The target was a bacterial amino acid ABC transporter ATP-binding protein.

Target sequence: MSAISTDLVTVRGVRKRFGAREVLRDIDLNVSSGSITVILGTNGAGKTTLLRILGLLERADEGTVIYDGIVPSVSTVTYGASTASPAQDKRYLPLRRQMLLAFQHPAIFSGSVLSNVTYGLELRGISRADAEERSMAALRDAGIAERAHQHASSLSGGEAARLSVARALALQPPLLLLDEPSASLDPYGTKLLEDLLLHMRDDLGMTAVVVTQDIFEARRVADQVAFLHEGRIIEQAPRDTFFSHPRDDRTRRFVAGELLV

Starting nanobody, with residues numbered sequentially along each chain: EVQLVESGGGLVQPGRSLTLSCAASGFSVDRKTVGWYRQAPGKQRELVAAIQPIVYLYADSVKGRFTISRDNAKNSIYLQMNSLRPEDTALYYCALAKKPPRRIEESDFDYWGQGTQVTVSS

The two are predicted to dock like this:
Amino acid sequence: MSAISTDLVTVRGVRKRFGAREVLRDIDLNVSSGSITVILGTNGAGKTTLLRILGLLERADEGTVIYDGIVPSVSTVTYGASTASPAQDKRYLPLRRQMLLAFQHPAIFSGSVLSNVTYGLELRGISRADAEERSMAALRDAGIAERAHQHASSLSGGEAARLSVARALALQPPLLLLDEPSASLDPYGTKLLEDLLLHMRDDLGMTAVVVTQDIFEARRVADQVAFLHEGRIIEQAPRDTFFSHPRDDRTRRFVAGELLV
Amino acid sequence: EVQLVESGGGLVQPGRSLTLSCAASGFSVDRKTVGWYRQAPGKQRELVAAIQPIVYLYADSVKGRFTISRDNAKNSIYLQMNSLRPEDTALYYCALAKKPPRRIEESDFDYWGQGTQVTVSS
Repeated sequence: MSAISTDLVTVRGVRKRFGAREVLRDIDLNVSSGSITVILGTNGAGKTTLLRILGLLERADEGTVIYDGIVPSVSTVTYGASTASPAQDKRYLPLRRQMLLAFQHPAIFSGSVLSNVTYGLELRGISRADAEERSMAALRDAGIAERAHQHASSLSGGEAARLSVARALALQPPLLLLDEPSASLDPYGTKLLEDLLLHMRDDLGMTAVVVTQDIFEARRVADQVAFLHEGRIIEQAPRDTFFSHPRDDRTRRFVAGELLV
Repeated sequence: EVQLVESGGGLVQPGRSLTLSCAASGFSVDRKTVGWYRQAPGKQRELVAAIQPIVYLYADSVKGRFTISRDNAKNSIYLQMNSLRPEDTALYYCALAKKPPRRIEESDFDYWGQGTQVTVSS
């Protein structure tokens, strides 16, 4: 038997500086199609910056990011020549529209909870009627359908996180980028999110990158784990190998709960 | 009953193009993992292209030359083959999986067509 898989996103040699502070220092990372890749690291390690670069919301100073399989052709973004932010570059709009980036504090727009889900679908040309139908189904699956017609500003932090889940379910993007998605969730909300991530991977063919400092979340959901420390990927490995046989002493100490100074 | 019927094969000269079609009945192609396989004489059947179920995959030998697509209104799958080479000569099969696999393997496909022959010869 033979199988084909692809790295949906390949990061090579990515560097990022803000003034004198070098936030990312020669990042290599592979994101396999149909997998959940968890990037572990402490606050300040560069996790949010890396995720924004993957999502084409932030430019890198150097390096290459290759997107293969999200749209029919391979898209390669090479940094280091003078460039404006990819967020404003129309060449990448079709690619960006195949991604959903959800931050710990999701953007909530004026209007109903339902309209906060339909917005992304309507931007992508889906009719209002179809967008509302898909959005209501997603809100039911995320457990907040009874809030659908209420003003979105009334949502608690946990309910706002479920809105992010509903947006992902309604849109079903090939690539989902999550920044600390369970940080504001109670245990029930965390389980719901994790179960939905597994469902989206297994049944919908979605690929996810999750940045977090939560080692136990990585143990529960990850296919691949990458350890980001002081702007560098120290190692990337399959979940079981990463936790059982870490190759780098810094990884071993981090997994054991030791402080890295 | 699920049926997949390929068409569009034929004899073509190197460098030319063909479009293969696969009409599905009895099962929707919408948001399903679908693929094109080929089998050259004396060789094992190999995956050419797939949509799994929303990510595009291509064998290295055809990447950049072949494009898989899906038309839900016609319940059909297509393979656009450009810049054809003699080594593309094969019997081409359409395949469909009931459930999306995490990694595509031939055994994951539940329904197969009978195939359409593509011959690339000068």

All structures and outcomes here were computed from predictions of the binding interface, not measured.

With P53Q in the binder, predicted binding worsened sharply. In CDR2, P53 had rested against target L204 and G205, and with glutamine there the complex could not be modelled reliably. Proline is compact and restricts the backbone, so a longer, polar residue may have disturbed both the fit and the shape of the loop. The starting nanobody remained the working design.

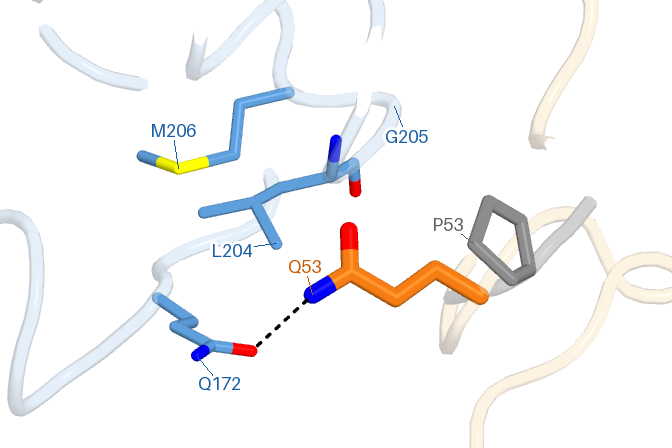
P53Q beside target Q172, L204 and G205, with the old side chain in gray, the new one in orange and target residues in blue. Only one of the repeated predictions is pictured each time, with dashes for its possible hydrogen bonds; a bond that most other predictions lack is treated as absent in the text.

For the Q52E/L57N/P100F/E105D mutant, the expected strength of binding shrank greatly. Binder L57 in CDR2 had lain against target T6, and P100 in CDR3 against target D203, while Q52 and E105 only grazed target G205 and A3, respectively. No dependable binding arrangement emerged, and the loss could not be assigned to any one substitution.

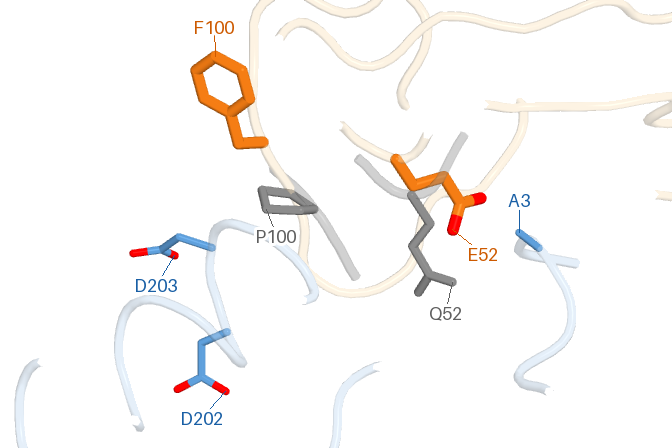
P100F and Q52E, with target A3, D202 and D203.

The V55L mutant showed far poorer predicted binding. V55 in CDR2 had nestled against target L8 and G69, whereas the mutant had no well-defined position on the target. Leucine is also hydrophobic, but it is longer and branches farther from the backbone, which suggested that shape mattered at this site.

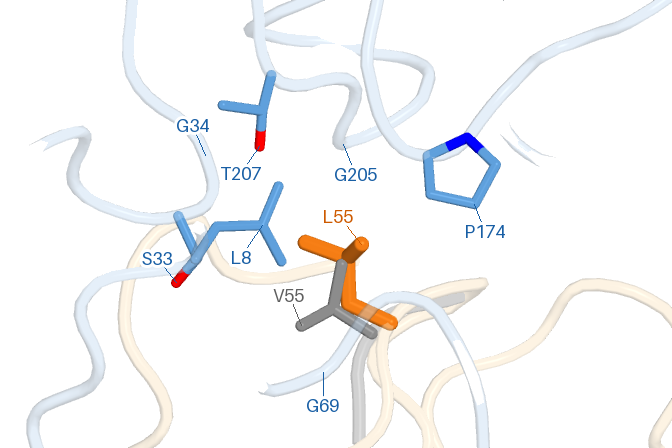
V55L among target L8, G69, P174 and G205.

For P100Y, the computed verdict on binding was favorable. Proline had contacted target D203, while tyrosine spread across D202, D203 and G205. Its broad ring probably covered more of this helix end and the adjoining loop, since even acidic residues offer backbone and carbon atoms to lie against. Elsewhere, binder L57 gained contact with target S5, binder P53 lost contact with target L204, and binder R102 lost its salt bridge to target D223. P100Y was carried into the working design.

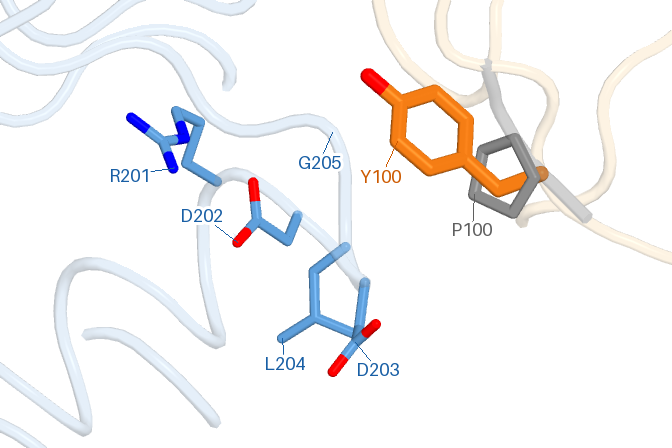
P100Y beside the target stretch from R201 to G205.

The binder carrying R31S was predicted to fall far short of the working design. R31 in CDR1 had hydrogen bonded to target Q172 while sitting near the positive charge of target R134. Serine would remove any such repulsion, yet the mutant could not be placed with confidence. The reach and hydrogen bonding of arginine may have outweighed the cost of its charge.

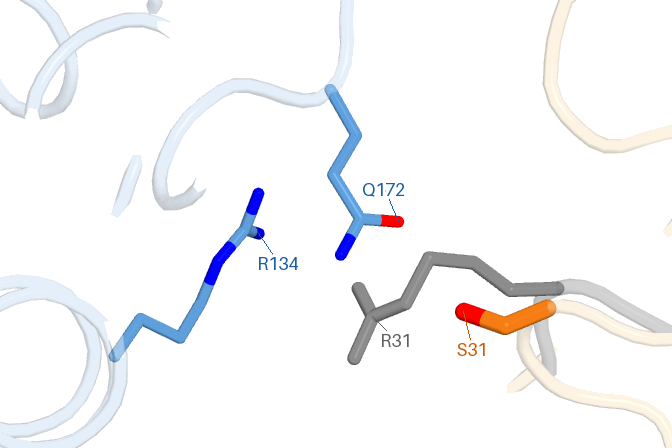
R31S laid onto the earlier design's pose, with target R134 and Q172.

The modelled interface of Y56R/L57N/R102K/E106R was likely much worse than that of the working design. Y56 in CDR2 had lain along the target loop from G69 to P72, with a backbone hydrogen bond to G69. Binder L57 had covered target I4, S5 and T6, R102 had formed a salt bridge with target D202, and E106 had no consistent partner. No reliable complex remained. Losing the aromatic ring was one plausible cause among several.

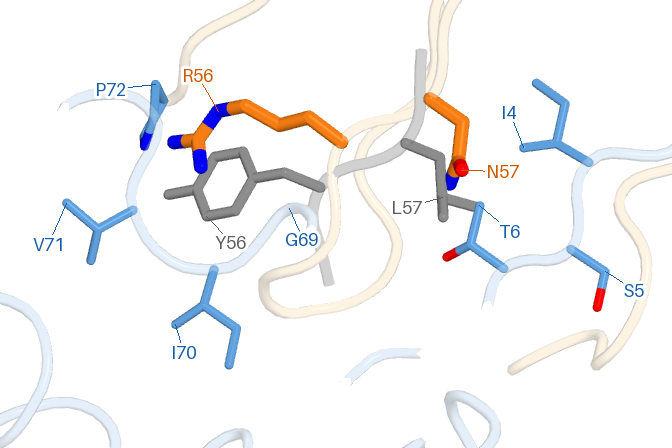
Y56R and L57N, with target I4 to T6 and G69 to P72.

With L57E in the binder, predicted binding deteriorated severely. Leucine had provided a nonpolar surface for target I4, S5 and T6, and the glutamate mutant found no convincing position. A carboxylate is costly to remove from water, and this stretch offered no positive side chain in return, which may explain the result.

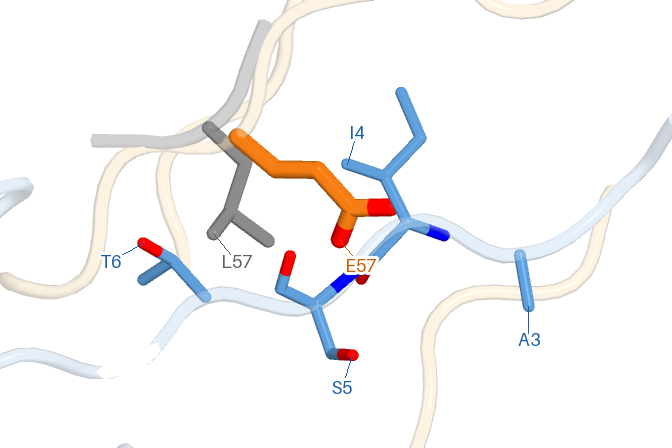
L57E laid onto the earlier design's pose, with target A3 to T6.

For the V55F mutant, computed binding strength dropped steeply. The fit of valine against target L8 and G69 gave way to an uncertain arrangement. Together with V55L, this suggested a space with little room to spare, where extra hydrophobic bulk was a liability.

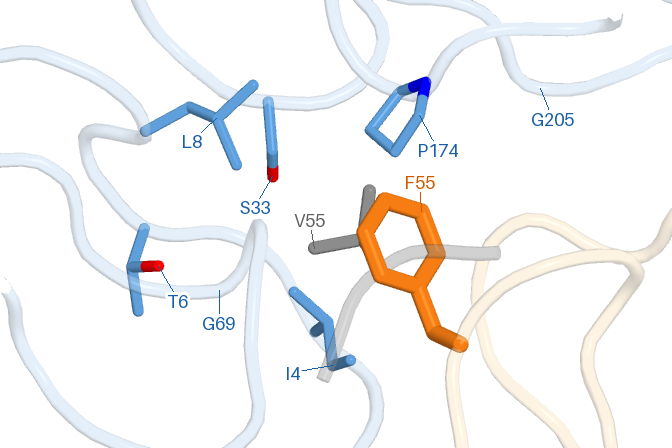
V55F among target T6, L8, G69 and P174.

The R31L/Y100M/R102Y/I104R mutant showed much weaker predicted binding. It replaced the binder side chains that had hydrogen bonded to target Q172, covered the region around target D203 and paired with target D202, along with I104, which only brushed target A3. The complex was no longer well defined, and the individual effects could not be separated.

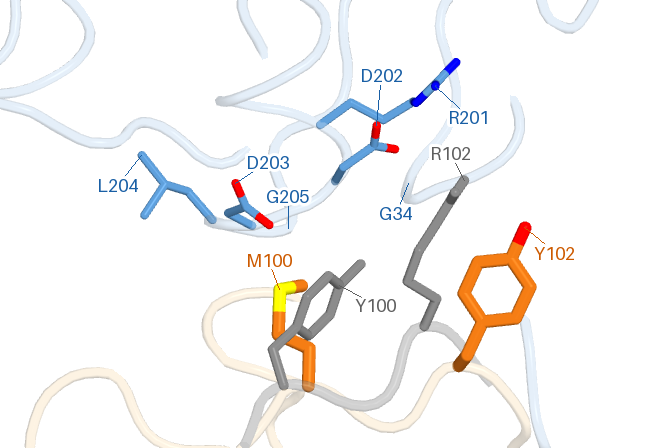
R102Y and Y100M laid onto the earlier design's pose, with target G34 and R201 to G205.

For R31H/Y56T/L57G/E105R, the predicted verdict was strongly unfavorable. Binder Y56 and L57 had covered target G69 to P72 and I4 to T6, and threonine and glycine offered much less surface. The arginine bonded to target Q172 was also gone, while binder E105 had only skimmed target A3. Thinning the CDR2 contacts may have contributed, but there was no trustworthy model in which to check.

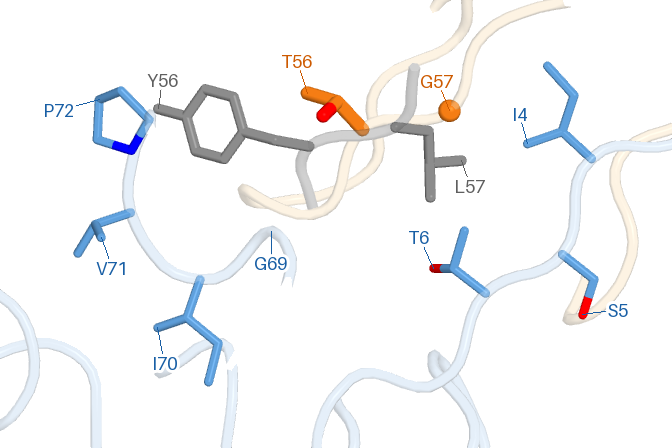
Y56T and L57G, with target I4 to T6 and G69 to P72.

The binder carrying L57N alone underperformed the working design by a wide margin in predicted binding. Asparagine is close to leucine in size but polar, and without leucine against target I4, S5 and T6, the binder had no settled placement. This version of the interface seemed to depend on that nonpolar contact.

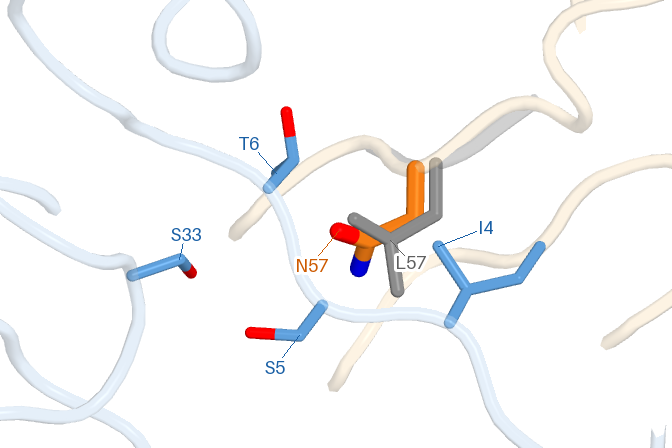
L57N beside target I4, S5, T6 and S33.

The computed interface of L57T was likely far inferior to that of the working design. Threonine retains a methyl group, but it is shorter and more polar than leucine and may have covered target I4 to T6 less well. Its own contacts could not be established.

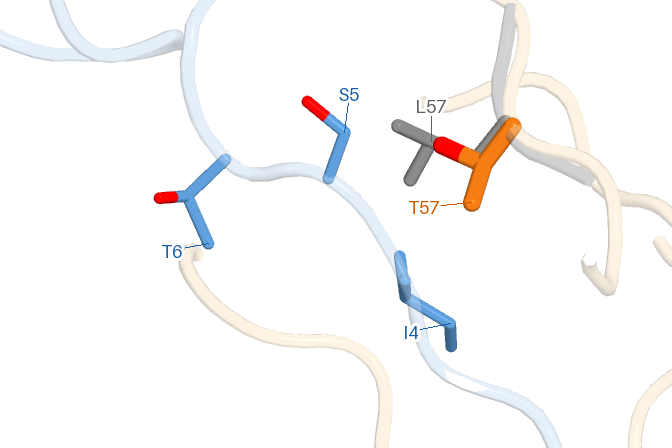
L57T beside target I4, S5 and T6.

With Y100N in the binder, predicted binding worsened. Where tyrosine had spanned target D202, D203 and G205, asparagine scarcely reached D203. Binder R31 also lost its hydrogen bond to target Q172, and binder L57 its contact with target S5. This supported the inference that tyrosine helped through its broad surface, which a small polar side chain could not supply.

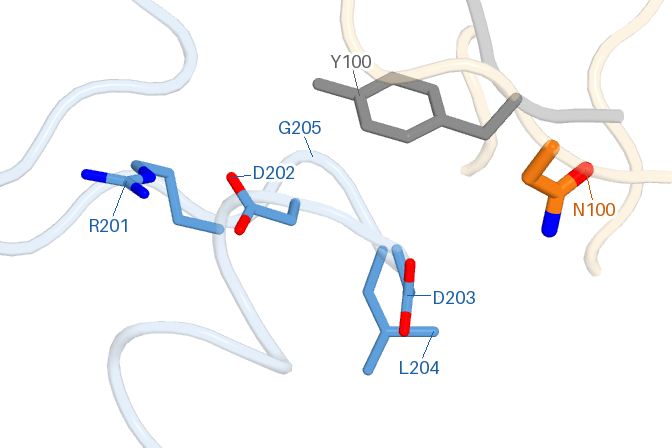
Y100N beside target R201 to G205.

For the L57H/R103E/E105D/D108N mutant, expected binding strength fell drastically. A polar ring replaced the leucine next to target I4 to T6. In CDR3, R103 and E105 had made only glancing contact with target A3, and D108 had no lasting contact. The mutant had no clear binding mode. Earlier results made L57H a suspect, although it was not tested alone.

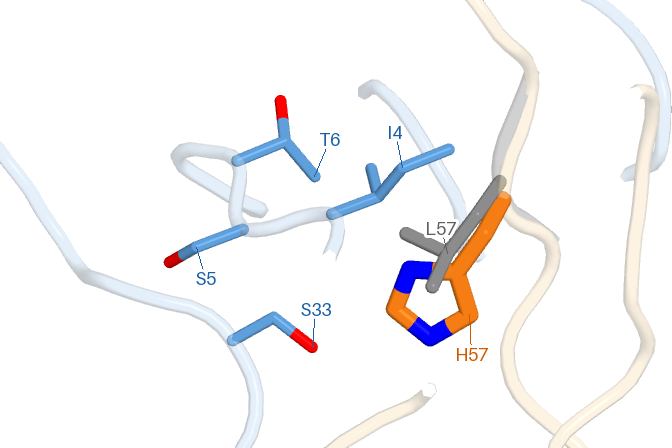
L57H beside target I4, S5, T6 and S33.

The I54N mutant showed better predicted binding. Isoleucine in CDR2 had leaned on target P174. Asparagine kept that contact and added a hydrogen bond to the backbone of target Q172, while binder R31 lost its own bond to Q172. A polar amide probably suited this site because a backbone partner lay within reach. I54N joined P100Y in the working design.

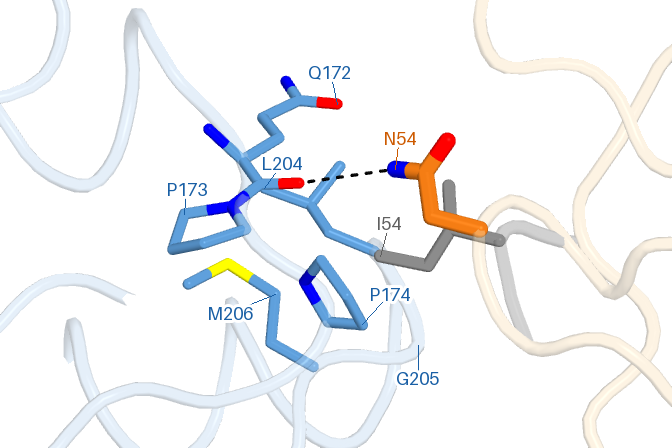
I54N near target Q172, P173 and P174.

For L57N/P101S/R103E/I104L, the computed verdict on binding was favorable. Binder N57 kept contact with target I4 but not S5 or T6. In CDR3, S101 had no regular partner, like the proline before it, while positions 103 and 104 still only brushed the target's N-terminus. Binder V55 gained contact with target P174. Binder R102 gave up its salt bridge with target D202 and its closeness to the like-charged R201, instead hydrogen bonding to the backbone of target S33 and resting on G34.

L57N had been very damaging on its own, so its effect apparently depended on context. The CDR3 changes may have let R102 settle differently, or N54 may have made leucine less necessary, but no mutant separated these possibilities. All four substitutions were kept.

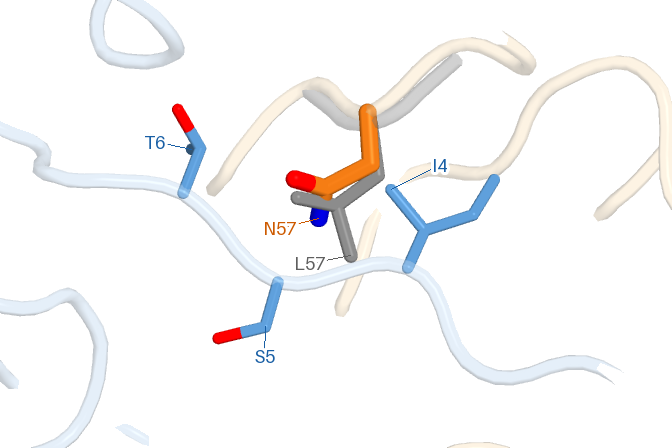
L57N beside target I4, S5 and T6.

The best design overall carried I54N/L57N/P100Y/P101S/R103E/I104L. It had a confidently modelled interface and was predicted to bind far better than the starting nanobody.

Final sequence: EVQLVESGGGLVQPGRSLTLSCAASGFSVDRKTVGWYRQAPGKQRELVAAIQPNVYNYADSVKGRFTISRDNAKNSIYLQMNSLRPEDTALYYCALAKKYSRELEESDFDYWGQGTQVTVSS

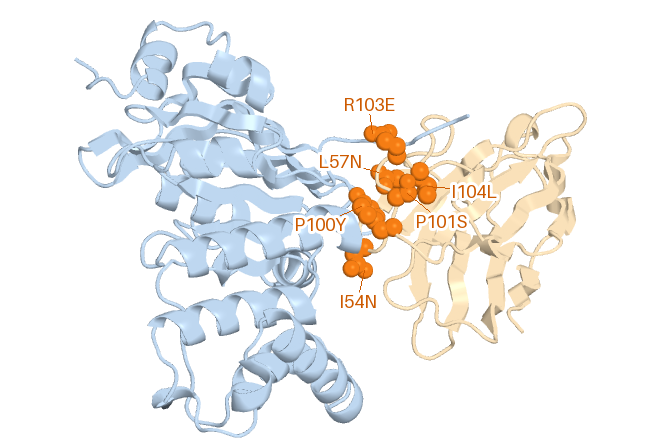
The whole final complex, with the target in pale blue, the binder in pale orange and the side chains that differ from the start as orange spheres.

Against this target, the predictions favored an interface carried by CDR2 and supported by CDR3. The clearest gains came from asparagine at binder position 54, bonding to the target backbone at Q172, and tyrosine at 100, covering target D202 to G205. They also favored a compact valine at 55 against target L8, G69 and P174, proline over glutamine at 53, and arginine over serine at 31 despite the nearby target R134.

Other contacts in the final model were not tested individually. Binder Y56 lay along target G69 to P72, Y58 hydrogen bonded to the backbone of target P72, and R102 reached target S33 and G34. From the framework, L47 met target I4 and K63 formed a salt bridge with target D68.

The predictions argued against extra bulk at binder position 55, a small polar residue at 100, and replacing several well-engaged side chains at once. At 57, they preferred leucine to every polar or charged replacement tried alone, and accepted asparagine only alongside N54 and the altered CDR3.